A surface that mixes carboxylates with exposed hydrocarbon poses a double problem: a partner must cover the nonpolar groups while compensating any charges it strips of water. The site considered here, on the uncharacterized protein YhcO of Escherichia coli O157:H7, is such a surface, mostly helical, with aspartates and glutamates set among leucines, a methionine and a tryptophan. The binder is a nanobody. All structures and binding effects described here are computed predictions rather than measurements.

Target sequence: MNIYTFDFDEIESQEDFYRDFSQTFGLAKDKVRDLDSLWDVLMNDVLPLPLEIEFVHLGEKTRRRFGALILLFDEAEEELEGHLRFNVRH

Starting nanobody: QVQLVESGGGMVQPGGSLRLSCAASGFTFEYYPMSWVRRAPGKGPEWVSDIRAKSGRTWYADSVKGRFTISRDNAKNTLYLQMNSLKPEDTALYYCARLSFSGDDVFWHWGQGTQVTVSS

The two are predicted to dock like this:
Amino acid sequence: MNIYTFDFDEIESQEDFYRDFSQTFGLAKDKVRDLDSLWDVLMNDVLPLPLEIEFVHLGEKTRRRFGALILLFDEAEEELEGHLRFNVRH
Amino acid sequence: QVQLVESGGGMVQPGGSLRLSCAASGFTFEYYPMSWVRRAPGKGPEWVSDIRAKSGRTWYADSVKGRFTISRDNAKNTLYLQMNSLKPEDTALYYCARLSFSGDDVFWHWGQGTQVTVSS
Repeated sequence: MNIYTFDFDEIESQEDFYRDFSQTFGLAKDKVRDLDSLWDVLMNDVLPLPLEIEFVHLGEKTRRRFGALILLFDEAEEELEGHLRFNVRH
Repeated sequence: QVQLVESGGGMVQPGGSLRLSCAASGFTFEYYPMSWVRRAPGKGPEWVSDIRAKSGRTWYADSVKGRFTISRDNAKNTLYLQMNSLKPEDTALYYCARLSFSGDDVFWHWGQGTQVTVSS
């Protein structure tokens, strides 16, 4: 299972995350542009499952700022029954 | 734009049955877990049932377990609720709902509802 790490010392906005996510997985520009399109990509079998997504350097303020993004990945892990794993580190 | 339209409600005697439908549009229905929620007169919303998108696993509130069955037809973009052995306590406005991610928040998107009235 490959682990893909996103560093929230480097990521300052949801747009930064979408860009880095798209680059990491070789997705076309604008394929992931909001939370709904991110969800669609997680569900449409384009990603190389099984895999793990890891968020690092998430302080408390940053966790609140990215709350919807974190919840989306928690929900996706449940929906995909662990074929997508999601972990958050400080 | 996400749209959910509920139908199939009506008036029925205790012990009767109804089948609710929810027509979905504006999103890829087969990617999203779906829920039924109801609101009885003078009360807040009460969760009724969930169905997952991928696995098709289902969950039910204790008050409806064994009497209600949630199902979906992904080819028709439609969610269903089969309601059997209806009781007066099941009288409510029934909504289908989808979890939505917008801006910085997560919220439920739901339709206008369909009224179910169980009375002698």

Numbering is sequential along each chain and follows no antibody scheme. At the outset, the binder's CDR1 loop lies against target W39 and D40, CDR2 against target E78 and E79, and CDR3 across target L35, L71 and L72. Each round makes replacements in the parent sequence, the best design so far, and is judged against it.

Round 1 combines K54F, R57N and R98D. Binder K54 lies against target M43, E79 and L80, hydrogen bonding to the first two, while binder R57 has no lasting contact and R98 pairs with target D36. The set is predicted to weaken affinity, though with some doubt. The nanobody docks differently, with F54 against target W39, L72 and E75, N57 bonded to target E79, and D98 unpaired. An aspartate near target D36 may be repelled, but the changed pose obscures the cause.

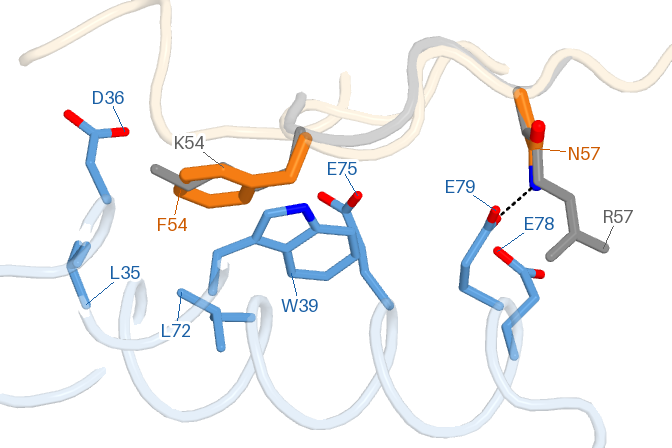
K54F and R57N near target W39, L72, E75 and E79, with the old binder laid onto the new pose, old side chains gray, new ones orange and target residues blue. In every panel, a dashed line is a polar contact in that particular model; a bond that most other predictions lack is treated as absent in the text.

Round 2 tries Y31D, A53G and K54R. Binder Y31 rests on target D40, M43 and N44, the backbone of A53 bonds to target E79, and K54 reaches target M43. According to the model, these replacements diminish binding. R54 finds a salt bridge with target D45, but D31 gives up target D40 and N44. A carboxylate plausibly makes a poor substitute for a ring beside an acidic residue.

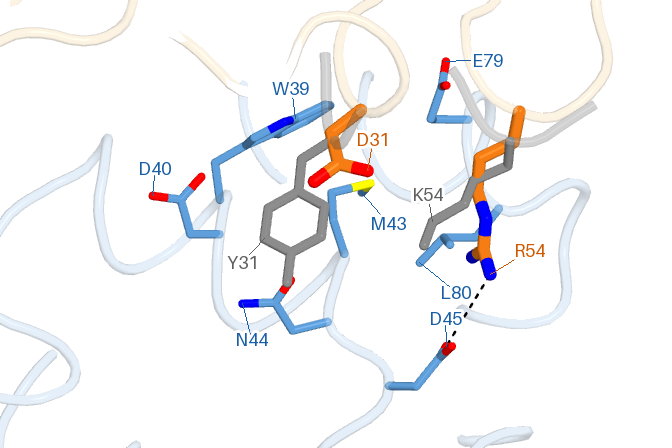
K54R and Y31D with target D40, M43, N44, D45 and E79.

Round 3 brings T28S, Y32L and K54Y. Binder T28 grazes target D40, Y32 leans on target W39 and hydrogen bonds to target D40, and K54 bonds to the backbone of target M43. Once these are introduced, the nanobody becomes a much weaker binder in the prediction. S28 behaves like the threonine, and Y54 keeps target E79 and L80 but leaves M43. L32 still meets target W39, yet its side chain cannot donate a hydrogen bond, a likely part of the loss.

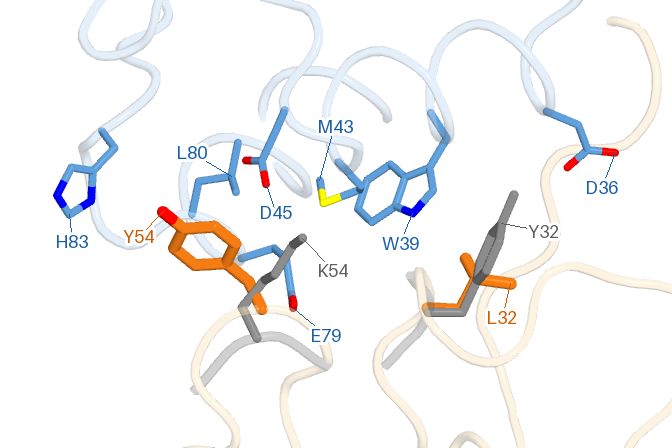
K54Y and Y32L with target W39, M43, E79 and L80.

Round 4 tests S55Y, at a serine that only brushes target E81. The replacement leaves predicted affinity about as it is, and the starting design remains the parent sequence. Y55 covers target L80 and E81 and hydrogen bonds to target H83, while binder K54 loses target L80 and binder R98 loses target D36. The gains and losses may cancel.

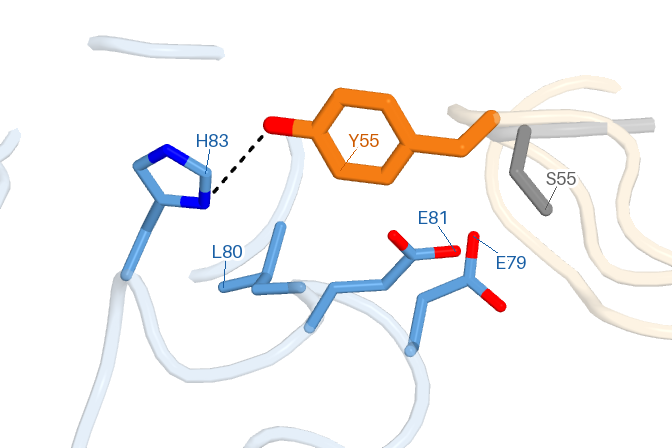
S55Y with target E79, L80, E81 and H83.

Round 5 combines Y31H, Y32W and L99R. The two tyrosines cover target W39, D40, M43 and N44, and the leucine sits against target E75. The model indicates greatly enhanced binding, and this design becomes the parent sequence. H31 keeps the old packing and adds a hydrogen bond to target D40. W32 preserves the contacts with target W39 and D40 while extending onto D36, and R99 forms a salt bridge with target E75. Binder S100 and the backbone of F101 also gain bonds to target D36. The likely advantage is that acidic groups receive donors or a countercharge without any sacrifice of packing, although the round cannot apportion credit among the replacements.

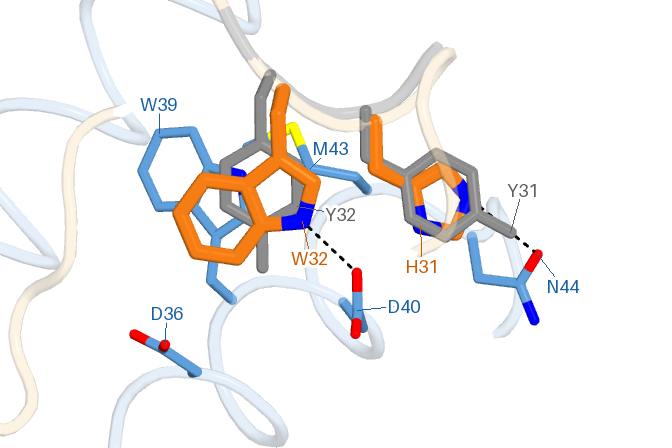
Y31H and Y32W with target D36, W39, D40, M43 and N44.

Round 6 makes V106I, at a valine touching target L71. With isoleucine in place, the nanobody is predicted to be neither appreciably tighter nor weaker, and the valine stays. I106 holds no persistent contact, which suggests that this small nonpolar interaction contributes little.

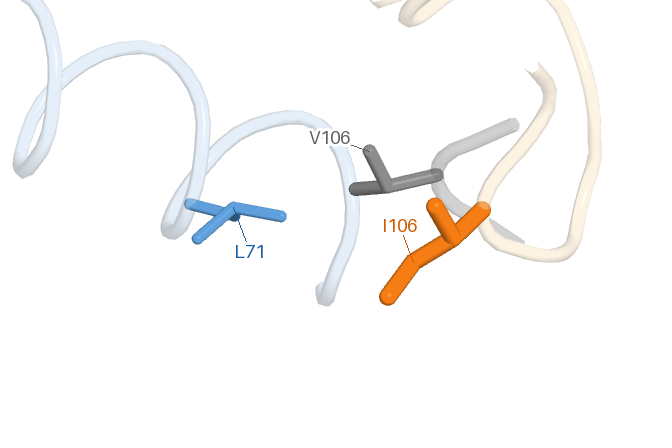
V106I beside target L71.

Round 7 joins F29S, W32L and R99L. Binder F29 has no regular partner, W32 engages target D36, W39 and D40, and R99 pairs with target E75. These replacements sharply weaken predicted affinity. The pose shifts, S29 merely skims the target, and L32 retains only target W39. L99 touches target E75 without balancing its charge, and binder H31 loses target D40 and N44. The loss of polar partners for the acids probably contributes.

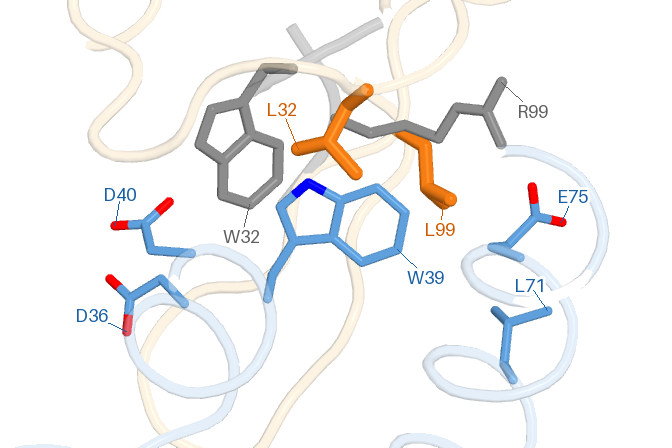
W32L and R99L with target D36, W39, D40 and E75.

Round 8 isolates W32L, replacing the indole that spans target D36, W39 and D40. By the model's account, this alone greatly diminishes binding. Leucine keeps target W39 but loses both the packing on D36 and the hydrogen bond to D40, and binder S100 also releases target D36. Hydrophobicity alone appears insufficient at binder position 32, where tryptophan supplies a broad ring and a donor in one side chain.

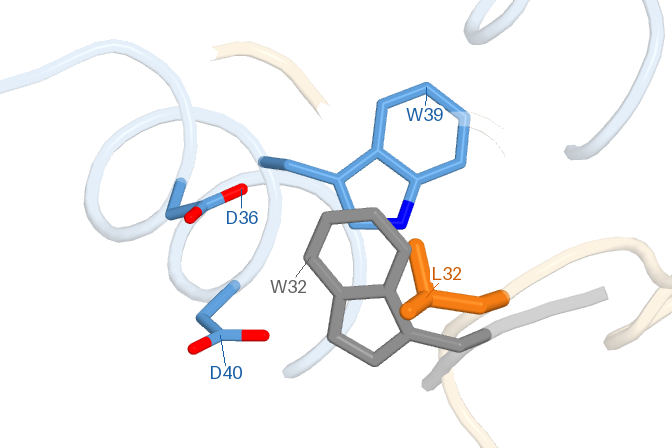
W32L with target D36, W39 and D40.

Round 9 introduces H31I, R52D and R99K. Binder H31 hydrogen bonds to target D40, R52 lies on target E78 and E79 with a salt bridge to the former, and R99 pairs with target E75. The nanobody becomes a far weaker predicted binder. No reliable docking arrangement emerges, so new contacts cannot be assigned. Reversing a charge beside two glutamates is a reasonable suspect, but it is not tested alone.

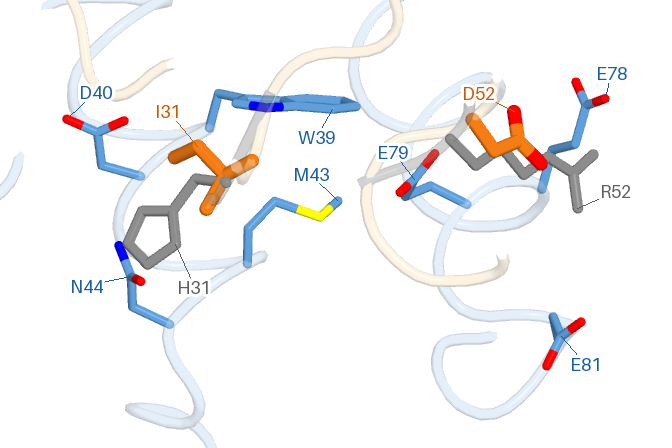
H31I and R52D with target D40, M43, E78 and E79.

Round 10 tests G103A, at a glycine with no stable contact in the parent sequence. The replacement slightly improves predicted affinity and is carried forward. A103 just reaches target Q14 and L35, and binder S55 settles on target E81, while binder F101 and V106 leave target L71. The methyl group may restrict the loop's flexibility, but the contacts give no clear explanation.

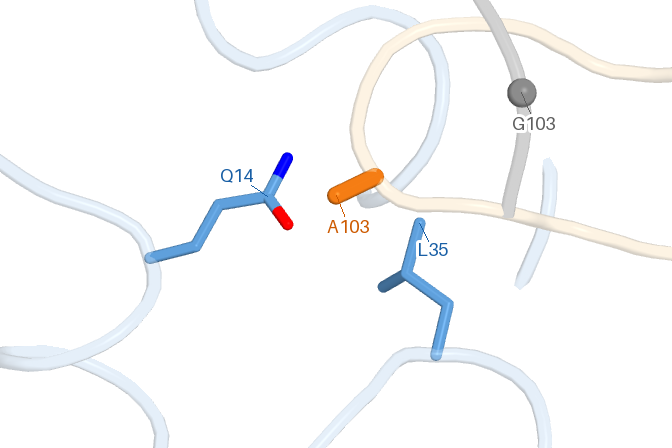
G103A near target Q14 and L35, with the old binder laid onto the new pose.

Round 11 makes D105G, at an aspartate without a settled target partner. The model suggests essentially no effect on binding, and the replacement is not kept. G105 lightly brushes target A68. Removing a negative charge apparently offers little when that charge is not engaged with the acidic surface.

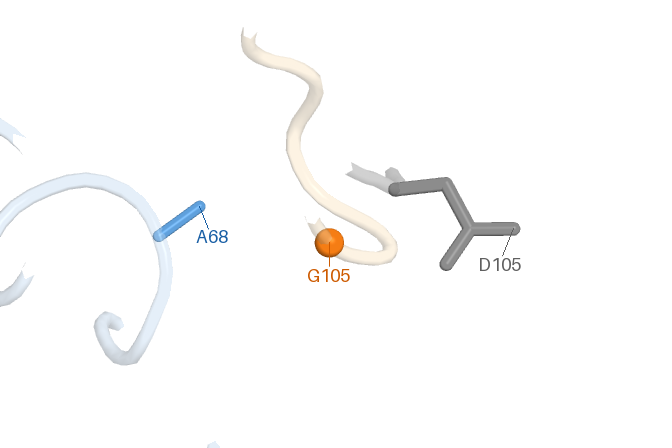
D105G beside target A68.

Round 12 tries E30K, at a glutamate that makes no sustained contact. Once lysine is introduced, the nanobody is expected to bind about as tightly as before, and the parent sequence stands. K30 finds no partner either, which suggests that the placement of positive charge matters more than its total.

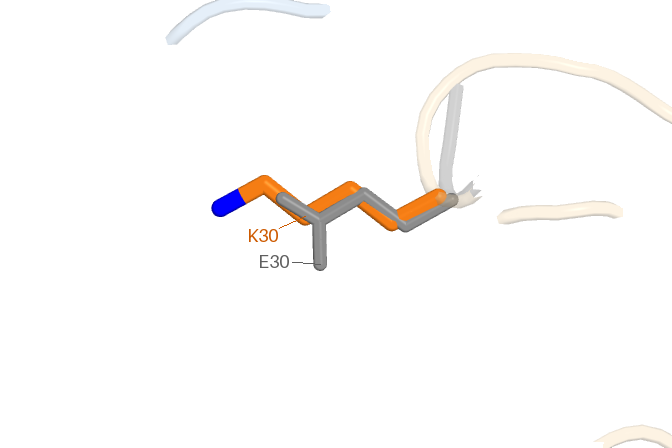
E30K, with no target residue near enough to draw.

Round 13 examines A53K, at an alanine whose backbone bonds to target E79. The replacement markedly weakens predicted affinity. K53 keeps that bond, lies against target M43 and E79, and bonds to the backbone of target M43. In doing so it takes over from binder K54, which loses target M43 and its own backbone bond to target E79. The longer side chain probably disturbs the seating of CDR2, so its new contacts come at a neighbor's expense.

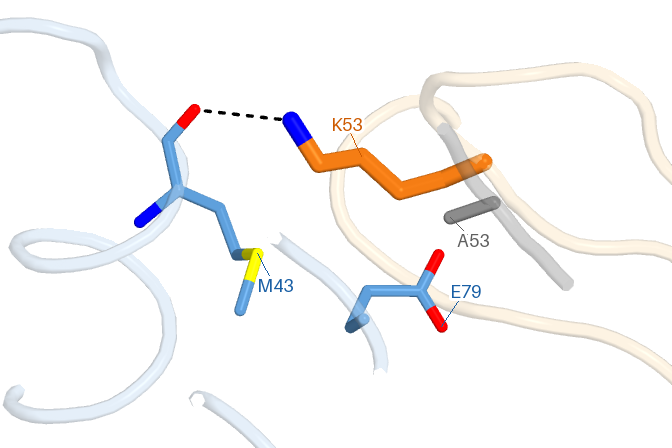
A53K with target M43 and E79.

Round 14 combines R52N, F101M and S102V. Binder R52 forms salt bridges with target E78 and E79, F101 sits among target L35, W39, L72 and E75, and S102 skims target L35, D36 and A68. The model points to greatly diminished binding. N52 touches target E79 without ion pairing, M101 occupies much the same patch as the ring, and V102 grazes target L35. The lost charge and the exchange of a rigid ring for a flexible chain may both matter, even though binder R57 picks up target E78.

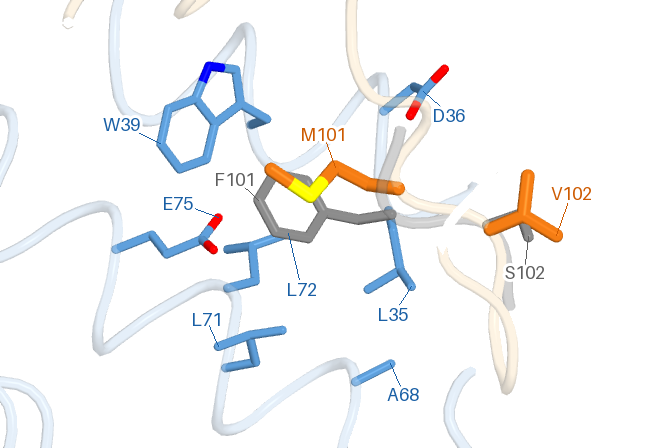
F101M and S102V with target L35, D36, W39, L72 and E75.

Round 15 makes F107G, at a phenylalanine with no consistent target contact. With glycine in place, the nanobody becomes a slightly tighter predicted binder and the new parent sequence. G107 likewise stays clear of the target. Elsewhere, binder P33, R57 and V106 gain target E79, E81 and A68 respectively, while other contacts lapse. Any benefit seems indirect, and the contacts do not establish its origin.

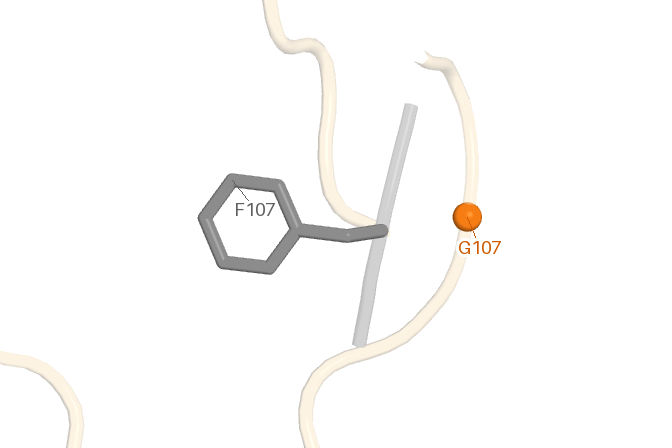
F107G, with no target residue close enough to show.

Round 16 tests K54F alone. The lysine lies on target M43 and L80, bonds to the backbone of target M43, and uses its own backbone to bond to target E79. The replacement leaves predicted affinity much as it is and is not retained. F54 gives up target M43 but keeps the backbone bond to target E79 and rests on E79 and L80. The lysine side chain thus appears dispensable while the main chain stays seated.

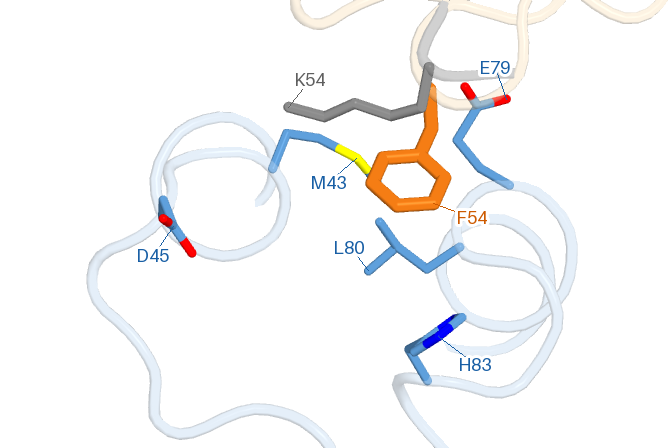
K54F with target M43, E79 and L80.

Round 17 groups K54V, R57N and F101V. Binder K54 contacts target M43, E79 and L80, R57 now pairs with target E81, and F101 spans target L35, W39, L71, L72 and E75. In the model, binding diminishes steeply. V54 retains only target E79, N57 has no steady partner, and V101 reaches only target L35 and L72. Valine is probably too small to cover this nonpolar patch, though the CDR2 replacements may share the cost.

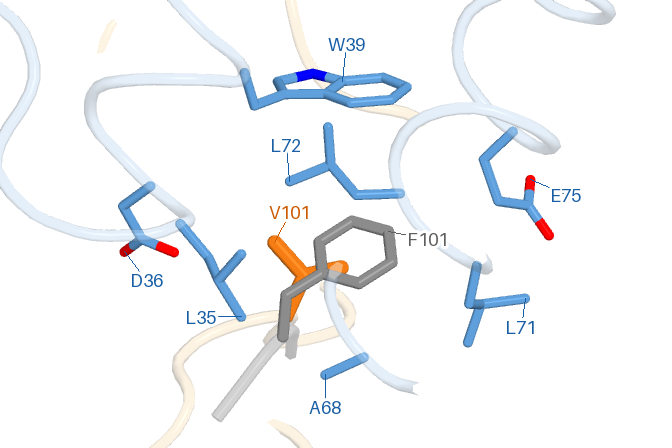
F101V with target L35, W39, L71, L72 and E75.

Round 18 tries S55H, at a serine that now hydrogen bonds to target E81. With histidine introduced, the nanobody is predicted to be neither a noticeably tighter nor a weaker binder, and the serine stays. H55 trades the bond for packing against the same glutamate. As with tyrosine, this position seems to accept a ring without profiting from it.

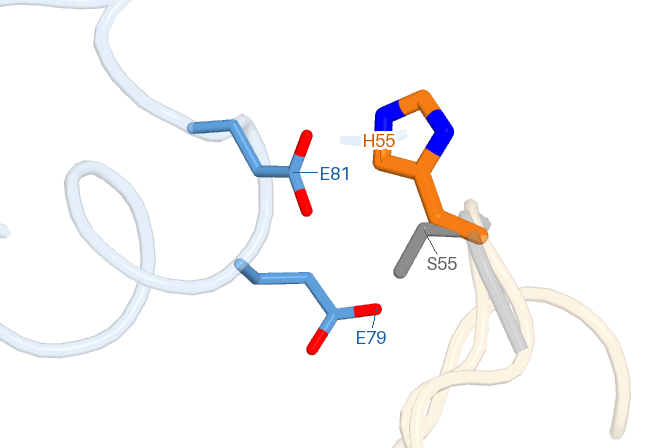
S55H with target E79 and E81.

The best design overall is the parent sequence from round 15, carrying Y31H, Y32W, L99R, G103A and F107G. It is predicted to bind far better than the starting nanobody, and its interface is modelled with confidence.

Final nanobody: QVQLVESGGGMVQPGGSLRLSCAASGFTFEHWPMSWVRRAPGKGPEWVSDIRAKSGRTWYADSVKGRFTISRDNAKNTLYLQMNSLKPEDTALYYCARRSFSADDVGWHWGQGTQVTVSS

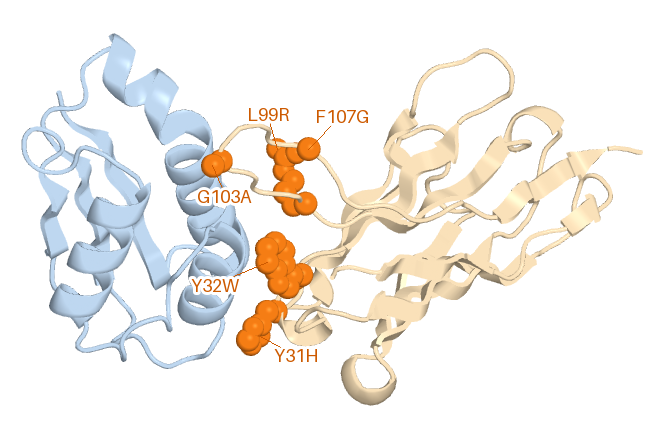
The whole final complex, with the target pale blue, the binder pale orange and side chains that differ from the start as orange spheres.

For this target, the predictions favor broad rings over the nonpolar surface, with donors and cations placed directly against the acids. The clearest case is binder position 32, where tryptophan covers target D36 and W39 and bonds to target D40. Histidine at binder position 31 and arginine at 99 accompany it, serving target D40 and E75. Phenylalanine at binder position 101 suits the patch around target L35, W39 and L72, and arginine at 52 suits the glutamates from target E78 to E81. Support for these last four choices comes only from combined replacements. In the final model, binder R98 and R57 add salt bridges to target D36 and E81.

The predictions also favor a small residue, alanine, at binder position 53, with the CDR2 backbone bonded to target E79. Binder positions 30, 54, 55, 105 and 106 tolerate the single replacements tried, while alanine at 103 and glycine at 107 bring slight predicted gains. The changes most clearly to avoid are leucine at 32 and lysine at 53. With less certainty, the predictions also argue against losing the ring at 101 and against setting aspartate at 31, 52 or 98, where it would face the target's own carboxylates.